The target is a DUF2442 domain-containing protein from Spirochaetales.

Target sequence: MYIKDGICYAGELVPEIEVSSIKILDDGMLLVEFSTGETRLFDVTSLLGKGSAFAPLAKEENRLTAKVTHGFVSWLDGEIDIAPETLYAESFKYSKEDYA

Starting nanobody, numbered sequentially along its chain: QVQLQESGGGLVQAGGSLRLSCTTSGFFKYILYISWFRQAPGEEREFVGEINSSGTDPRYADSVKGRFTISRDNAKNTFYLQMNSLKTEDTAVYYCARRLVRLTGRGTLPIYAPWGQGTQVTVSS

The predicted pose of the binder on its target:
């Protein structure tokens, strides 16, 4: 239950999402574990469509720099990162059979 | 950690030239963007210009375009702001900052951190 503009609403404030871990997969994919307990797939090459600032991620060597820093996924020693909520929204559901 | 230190500020007459340096330390394996800002007393920090670590495609504020040039010395991990045809309105503390890029739900956001300590430039008439 929370209050907004003097009106009481049913429900809870949703905790902020963070990335807990990643695994770099083939073909520009990341396996991403979130603080919610969910594991999702993210296509790093989708960032190339977000603007010229992401062009360095066209190169595999740069995509291999992916790491988790303070709950964010970043590349190139922090030069490029993505907010965890945005990463979640842009990712796909993961099936364990596909991960083996 | 990346650390930044500006130098080269001072007093110069209008019409003169001055070169500022931004020396970067820490680990720089990949692309690094450096931005220059300035702040006159009682005003907000104003963007001056920026360049990436490869030294290509610099960008400038309209107020300095054609008079200021940003460059890099790869051997020294140093970025420069060459200021020509200086005017009294160029008087300010000049800062360099590392620029990062963050994708959010609202689009691409530049983040500036860390900042240097600043160097004073005073242009007298």
């Amino acid at each position: 239950m929370y209050i907004k503009d003097g009106i009481c609403y049913a429900g809870e404030l949703v905790p902020e999402i963070e990335v807990s871990s990643i695994k770099i997969l083939d073909d520009g994919m990341l396996l991403v574990e979130f603080s919610t307990g969910e594991t999702r797939l993210f296509d790093v090459t989708s960032l190339l469509g977000k603007g010229s600032a992401f062009a360095p991620l066209a190169k595999e060597e740069n995509r291999l720099t992916a790491k988790v820093t303070h709950g964010f996924v970043s590349w190139l020693d922090g030069e490029i990162d993505i907010a965890p909520e945005t990463l979640y929204a842009e990712s796909f559901k993961y099936s364990k059979e596909d991960y083996a | 950690q990346v650390q930044l230190q500006e130098s080269g500020g001072g007093l110069v007459q209008a019409g003169g030239s001055l070169r500022l340096s931004c020396t970067t330390s820490g680990f720089f394996k990949y692309i690094l963007y450096i931005s220059w800002f300035r702040q006159a007393p009682g005003e907000e920090r104003e963007f001056v210009g920026e360049i990436n670590s490869s030294g290509t495609d610099p960008r400038y504020a309209d107020s300095v375009k054609g008079r200021f040039t940003i460059s890099r010395d790869n051997a020294k991990n140093t970025f420069y702001l060459q200021m020509n045809s200086l005017k009294t309105e160029d008087t300010a503390v000049y800062y360099c900052a590392r620029r990062l890029v963050r994708l959010t739900g609202r689009g691409t956001l530049p983040i500036y951190a860390p900042w240097g300590q600043g160097t004073q430039v005073t242009v007298s008439s």

All structures and outcomes here come from computational prediction, and none has been measured in an experiment.

## Candidate 1: L103K

The swap L103K, in the nanobody's CDR3 loop, ranks worse than the starting design. It replaces a hydrophobic side chain with a long, positively charged one. Neither version can be placed on the target with confidence, so there are no reliable contacts to explain the difference. Leu103 stays.

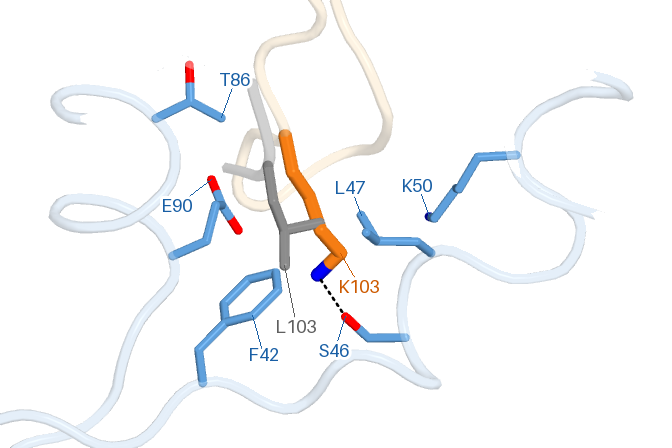
L103K with the old binder laid onto the new pose, showing the old side chain in gray, the new one in orange and target residues, including Leu47, Lys50 and Thr86, in blue. Only one of the repeated predictions is pictured each time, with dashes for its possible hydrogen bonds; the description keeps to bonds found in a majority of the models.

## Candidate 2: G105L

With G105L, also in CDR3, the modelled interface improves, and the nanobody now takes up a well-defined position. Leu105 lies against the target's helical residues Glu85 and Thr86, and its backbone hydrogen-bonds to Thr86. Glycine is flexible and has no side chain to bury, so leucine probably helps by both steadying the loop and covering part of the helix. This becomes the best design so far.

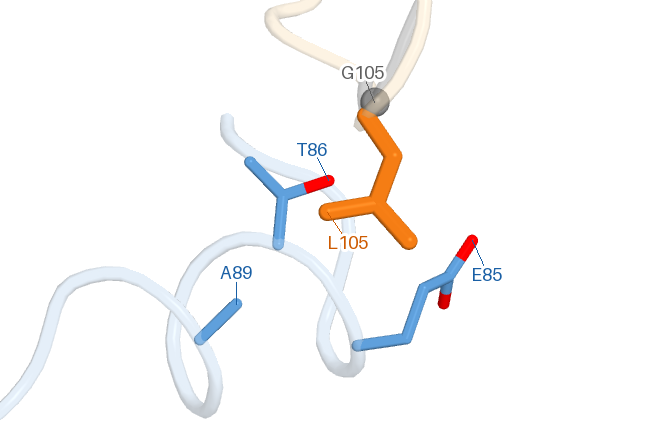
G105L beside target residues Glu85, Thr86 and Ala89.

## Candidate 3: F28S/L100R

The double swap F28S/L100R is predicted to bind more tightly. In CDR1, neither Phe28 nor Ser28 makes a consistent contact at this stage. In CDR3, Leu100 rests on the target's Glu79, whereas Arg100 also reaches Gly78 and forms a salt bridge with Asp81. The binder's Val101 gains a contact with target Ile80 as well.

A positive charge suits this acidic strand, making Arg100 the likelier contributor, although the swaps are not tested separately. Both are carried forward.

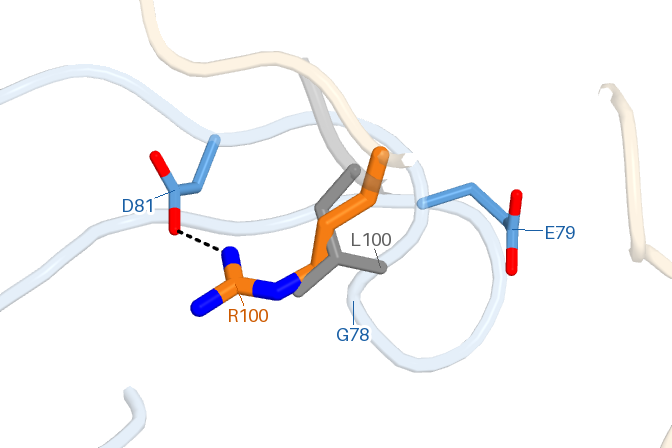
L100R with Gly78, Glu79 and Asp81 of the target.

## Candidate 4: I31N/R102L

The modelled interface deteriorates with I31N/R102L. Binder position 31 only grazes the target's Glu79, before and after. Arg102 lies against target Phe72 and Asp81 and makes a salt bridge with the latter. Leu102 extends the packing to Ile82 and Ala83 but cannot pair with a charge, and the binder's Tyr30 loses touch with target Asp77.

The extra packing may be poor compensation for the salt bridge, though Asn31 could share the blame. Neither swap is kept.

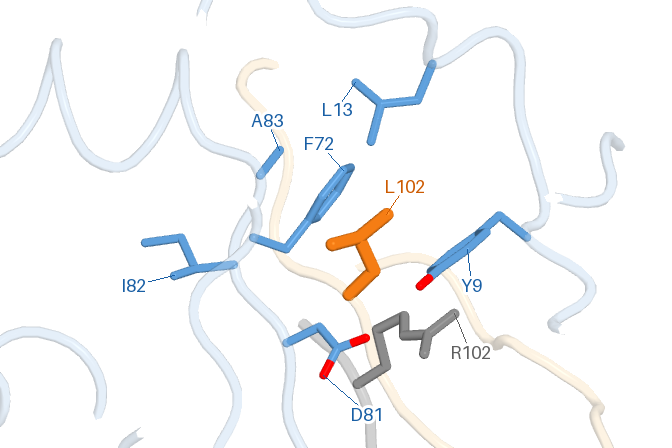
R102L among target residues including Phe72, Asp81, Ile82 and Ala83.

## Candidate 5: I31L

The CDR1 swap I31L ranks better. Like isoleucine, leucine only brushes the target's Glu79, and the binder's Arg100 gives up its contact with target Gly78, so the contacts do not explain the gain. Moving the side chain's branch away from the backbone may let the loop settle more comfortably. Leu31 joins the best design so far.

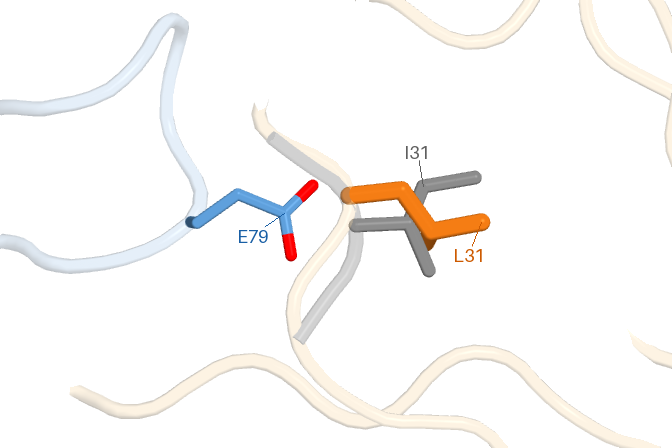
I31L next to target Glu79.

## Candidate 6: Y30R

Y30R is predicted to bind more weakly. Tyr30, in CDR1, spreads across the target's Thr65, Leu76 and Asp77, while Arg30 retains only Leu76. The binder's Arg102 also comes away from target Phe72. Although Asp77 is acidic, no salt bridge forms, which suggests that this patch is better served by a broad aromatic ring than by a flexible, charged chain. Tyr30 is retained.

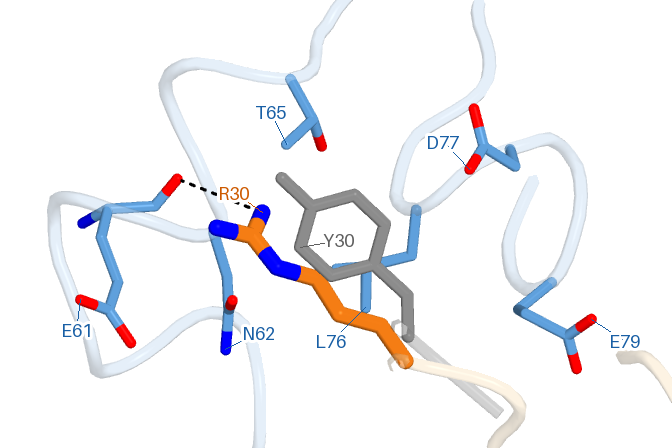
Y30R with nearby target residues, including Thr65, Leu76 and Asp77.

## Candidate 7: Y30G

Removing the same side chain with Y30G ranks worse. Gly30 keeps none of tyrosine's contacts and makes no lasting ones of its own. Elsewhere, the binder's Ser28 loses the contact it has by now made with target Asp77, and binder Arg102 again leaves Phe72. Taken together, the swaps at position 30 suggest that the ring helps seat both CDR1 and CDR3. The swap is discarded.

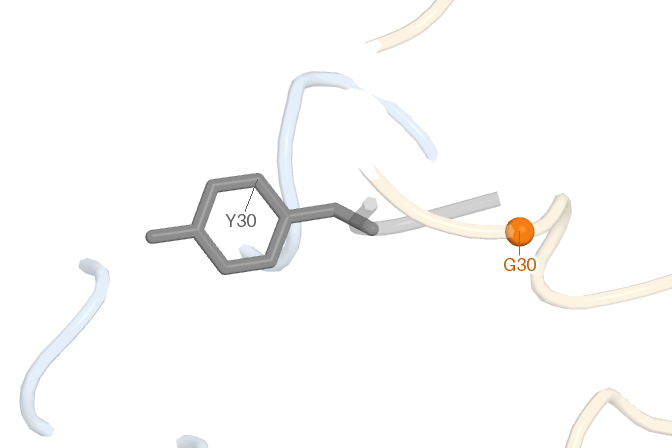
Y30G with the old binder laid onto the new pose and no target residue near enough to draw.

## Candidate 8: R102K

With R102K, the nanobody is predicted to bind far worse. Arg102 combines a salt bridge to the target's Asp81 with packing against Phe72, but the lysine variant has no dependable placement from which to read contacts. Positive charge alone appears insufficient. Arginine's flat guanidinium group can lie against a ring while hydrogen-bonding to a carboxylate, a combination that lysine's small amino group probably cannot match. Arg102 stays.

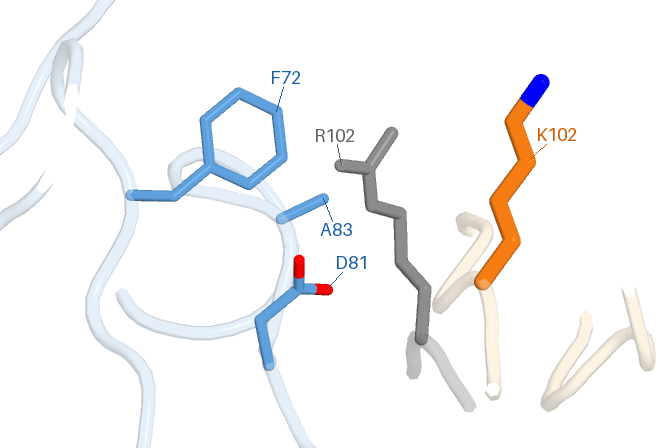
R102K with the variant laid onto the earlier design's pose, beside target Phe72, Asp81 and Ala83.

## Candidate 9: R99A

The modelled interface improves with R99A in CDR3. Arg99 makes only glancing contact with the target's Ala53 and Glu79, and Ala99 just skims Glu79. The clearer changes are elsewhere: binder Tyr33 gains a hydrogen bond to the backbone of target Ala53, while binder Val101 loses its contact with Ile80.

This arginine has no salt bridge to the target, so trimming it may cost little and give its neighbours room to settle. Ala99 is carried forward.

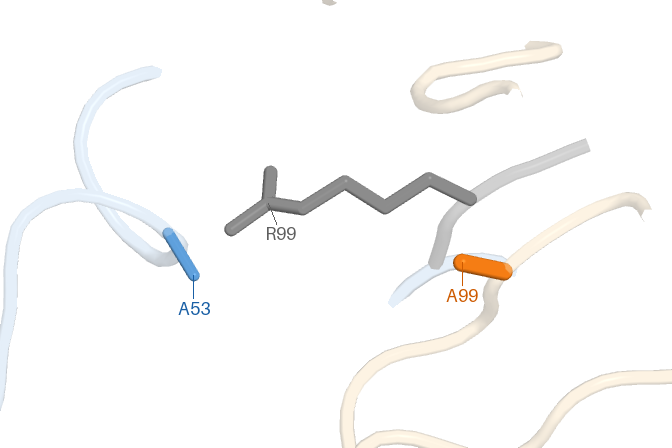
R99A near Ala53 of the target.

## Candidate 10: Y33E

Y33E, in CDR1, ranks worse than the best design so far. Tyr33 both rests on the target's Ala53 and hydrogen-bonds to its backbone, whereas Glu33 finds no stable partner. The adjacent Leu32 also loses its packing against target Pro56 and Leu76. Glutamate lacks both the ring and the hydroxyl donor, which plausibly loosens this stretch of the loop. Tyr33 is kept.

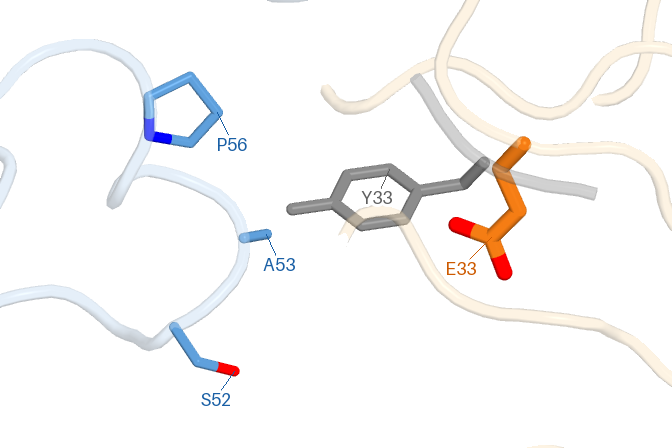
Y33E beside target residues Ser52, Ala53 and Pro56.

## Candidate 11: V101L

V101L is predicted to bind far more weakly. Val101, in CDR3, pairs its backbone with those of the target's Glu79 and Asp81, while its side chain meets Ala53 and Phe54. Leu101 preserves the hydrogen bonds but loses Phe54. In CDR1, Leu32 parts from target Pro56 and Leu76, and Tyr33 loses its hydrogen bond to Ala53.

Leucine forks farther from the backbone than valine does, and that particular shape may fit poorly here. Val101 remains.

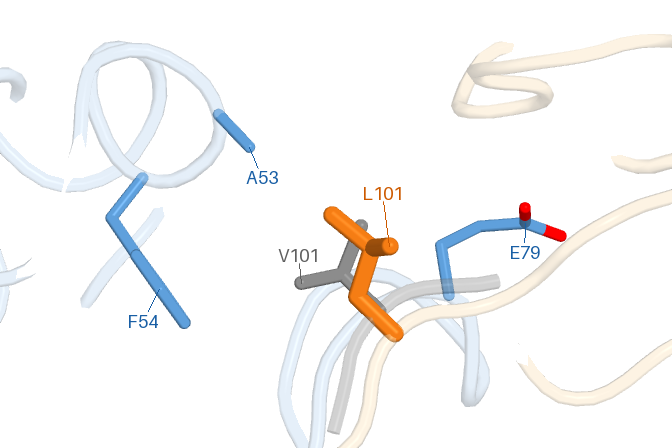
V101L with the target's Ala53, Phe54 and Glu79.

## Candidate 12: T108E

The CDR3 swap T108E leaves the ranking essentially unchanged. Glu108 leans on the target's Phe54 just as Thr108 does, and binder Leu103 picks up a contact with target Leu47. Position 108 seems to tolerate a different length and charge, perhaps because either residue offers enough carbon surface to the ring. With no clear gain, the swap is not adopted.

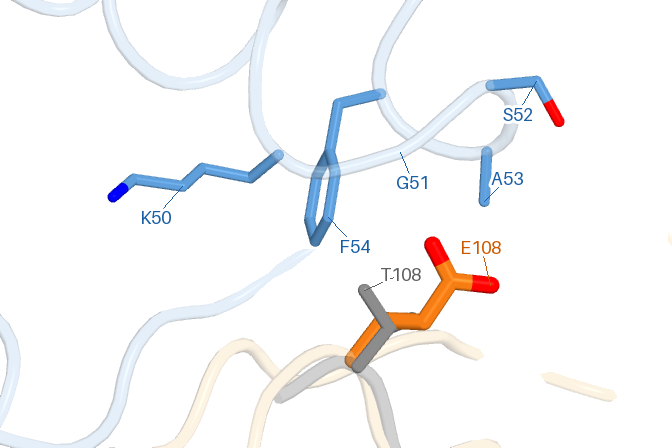
T108E alongside the target segment from Lys50 to Phe54.

## Candidate 13: L103I

With L103I, the modelled interface deteriorates sharply. Leu103 nestles among the target's Lys50, Phe54, Ile82 and Thr86, and its backbone pairs with those of Asp81 and Ala83. Ile103 keeps the pairing and gains Leu47, but loses Lys50 and Thr86. The binder's Tyr33 and Val101 both lose their hold on target Ala53.

Because leucine and isoleucine are isomers, the penalty points to shape: a branch next to the backbone probably changes how the loop sits. Leu103 is retained.

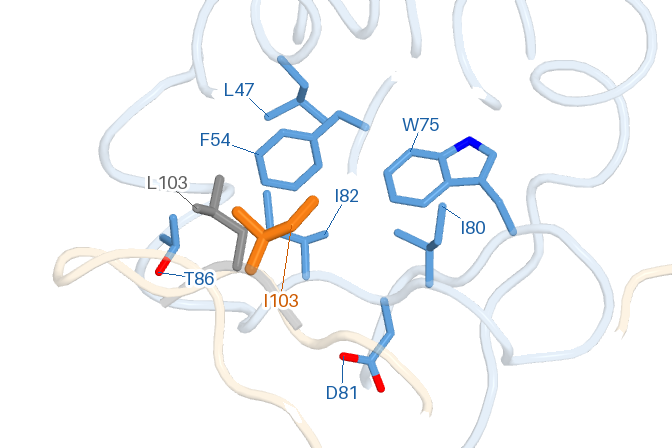
L103I among target residues including Leu47, Phe54, Ile82 and Thr86.

## Candidate 14: S28T/R106S

The pair S28T/R106S is predicted to bind worse. Ser28 sits against the target's Asp77, which Thr28 hardly reaches. Position 106, in CDR3, has no persistent contact as either arginine or serine. The looser CDR1 contact could be responsible, as could the loss of a positive charge facing an acidic target, but this candidate cannot separate the two. Both swaps are dropped.

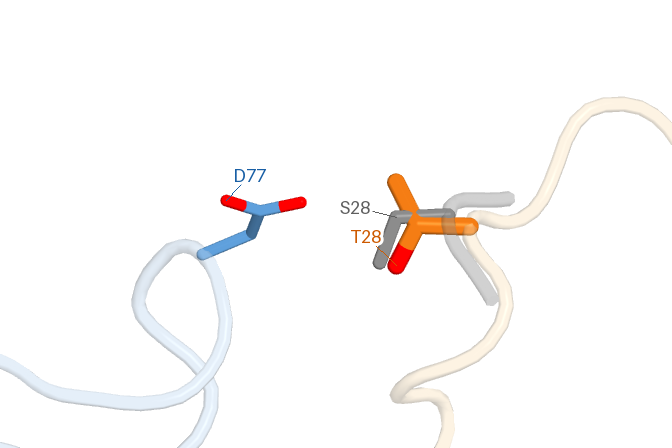
S28T next to target Asp77.

## Candidate 15: R102H

R102H ranks worse. His102 still meets the target's Phe72 and Asp81, but a hydrogen bond replaces the salt bridge to Asp81. Binder Val101 regains its contact with target Ile80, without making up the difference. Histidine is flat but mostly uncharged at neutral pH, while lysine is charged but not flat, so the results suggest that this site favors both properties together. Arg102 stays.

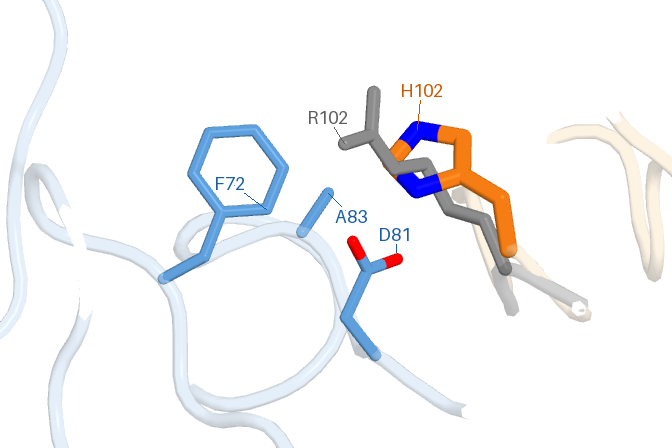
R102H with Phe72, Asp81 and Ala83 of the target.

## Candidate 16: V101M/L105T

V101M/L105T is predicted to bind about as well as the best design so far. Met101 keeps valine's backbone pairing and its contact with target Ala53, but not Phe54. Thr105 keeps leucine's interactions with target Thr86, but not Glu85. Elsewhere in the binder, Arg102 trades target Phe72 for Ala83, Leu32 leaves Leu76, and Tyr33 loses its hydrogen bond to Ala53.

The contacts do not explain why these losses cost so little. Unbranched methionine may adapt where Leu101 cannot, or the swaps may offset each other. Neither is carried forward.

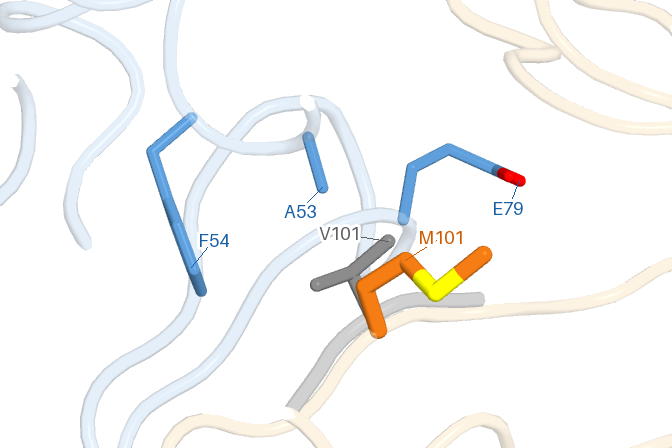
V101M beside target residues Ala53, Phe54 and Glu79.

## Candidate 17: S28R/L105W

The modelled interface deteriorates with S28R/L105W. Arg28 gives up serine's contact with the target's Asp77 and brings its positive charge close to that of target Lys67. Trp105 keeps the backbone hydrogen bond to target Thr86 but loses leucine's packing against Glu85 and Thr86. Charge repulsion and an oversized ring are both plausible causes, and neither is isolated. The pair is set aside.

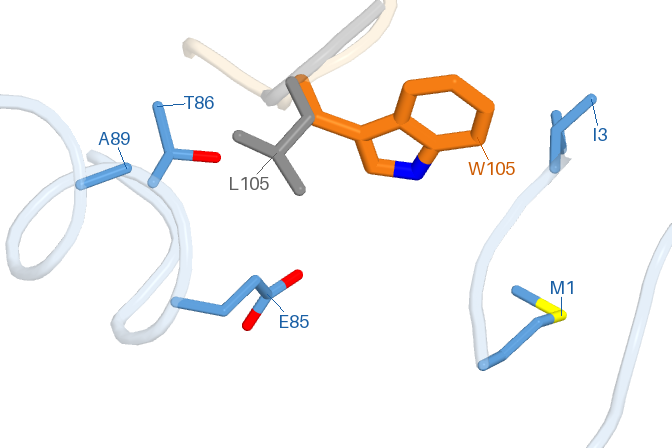
L105W with nearby target residues, including Glu85, Thr86 and Ala89.

## What the target favors

The best design overall is candidate 9, which carries F28S/I31L/R99A/L100R/G105L. It ranks far better than the start, and its interface is predicted with confidence.

Final sequence: QVQLQESGGGLVQAGGSLRLSCTTSGFSKYLLYISWFRQAPGEEREFVGEINSSGTDPRYADSVKGRFTISRDNAKNTFYLQMNSLKTEDTAVYYCARARVRLTLRGTLPIYAPWGQGTQVTVSS

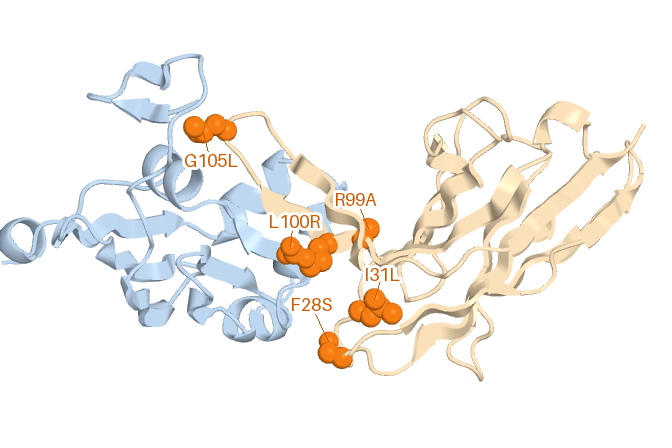
The whole final complex, with the target in pale blue, the binder in pale orange and the side chains that differ from the start as orange spheres.

The predictions favor a CDR3 that runs along the target from Glu79 to Ala83, pairing backbone to backbone through binder positions 101 and 103. Arginines meet the acidic side chains there: the binder's Arg98 pairs with Glu79, and Arg100 and Arg102 with Asp81. Interspersed with them, hydrophobic shape matters. Valine suits position 101 against target Ala53 and Phe54, leucine suits 103 against Phe54 and Ile82, and leucine at 105 covers Glu85 and Thr86. Small alanine is preferred to arginine at 99, while 108 accepts threonine or glutamate.

In CDR1, the predictions favor tyrosine at 30, across target Thr65, Leu76 and Asp77, and tyrosine at 33, against Ala53. Between them, the binder's Leu32 contacts target Pro56, Leu76, Glu79 and Ile80, although it, like Arg98, is never varied.

The predictions argue most strongly against lysine at 102, leucine at 101 and isoleucine at 103, conservative as those swaps look. They also disfavor stripping the ring from either CDR1 tyrosine. Positive charge appears most useful where it can reach an acidic partner with the proper geometry, and is best kept away from the target's own lysines.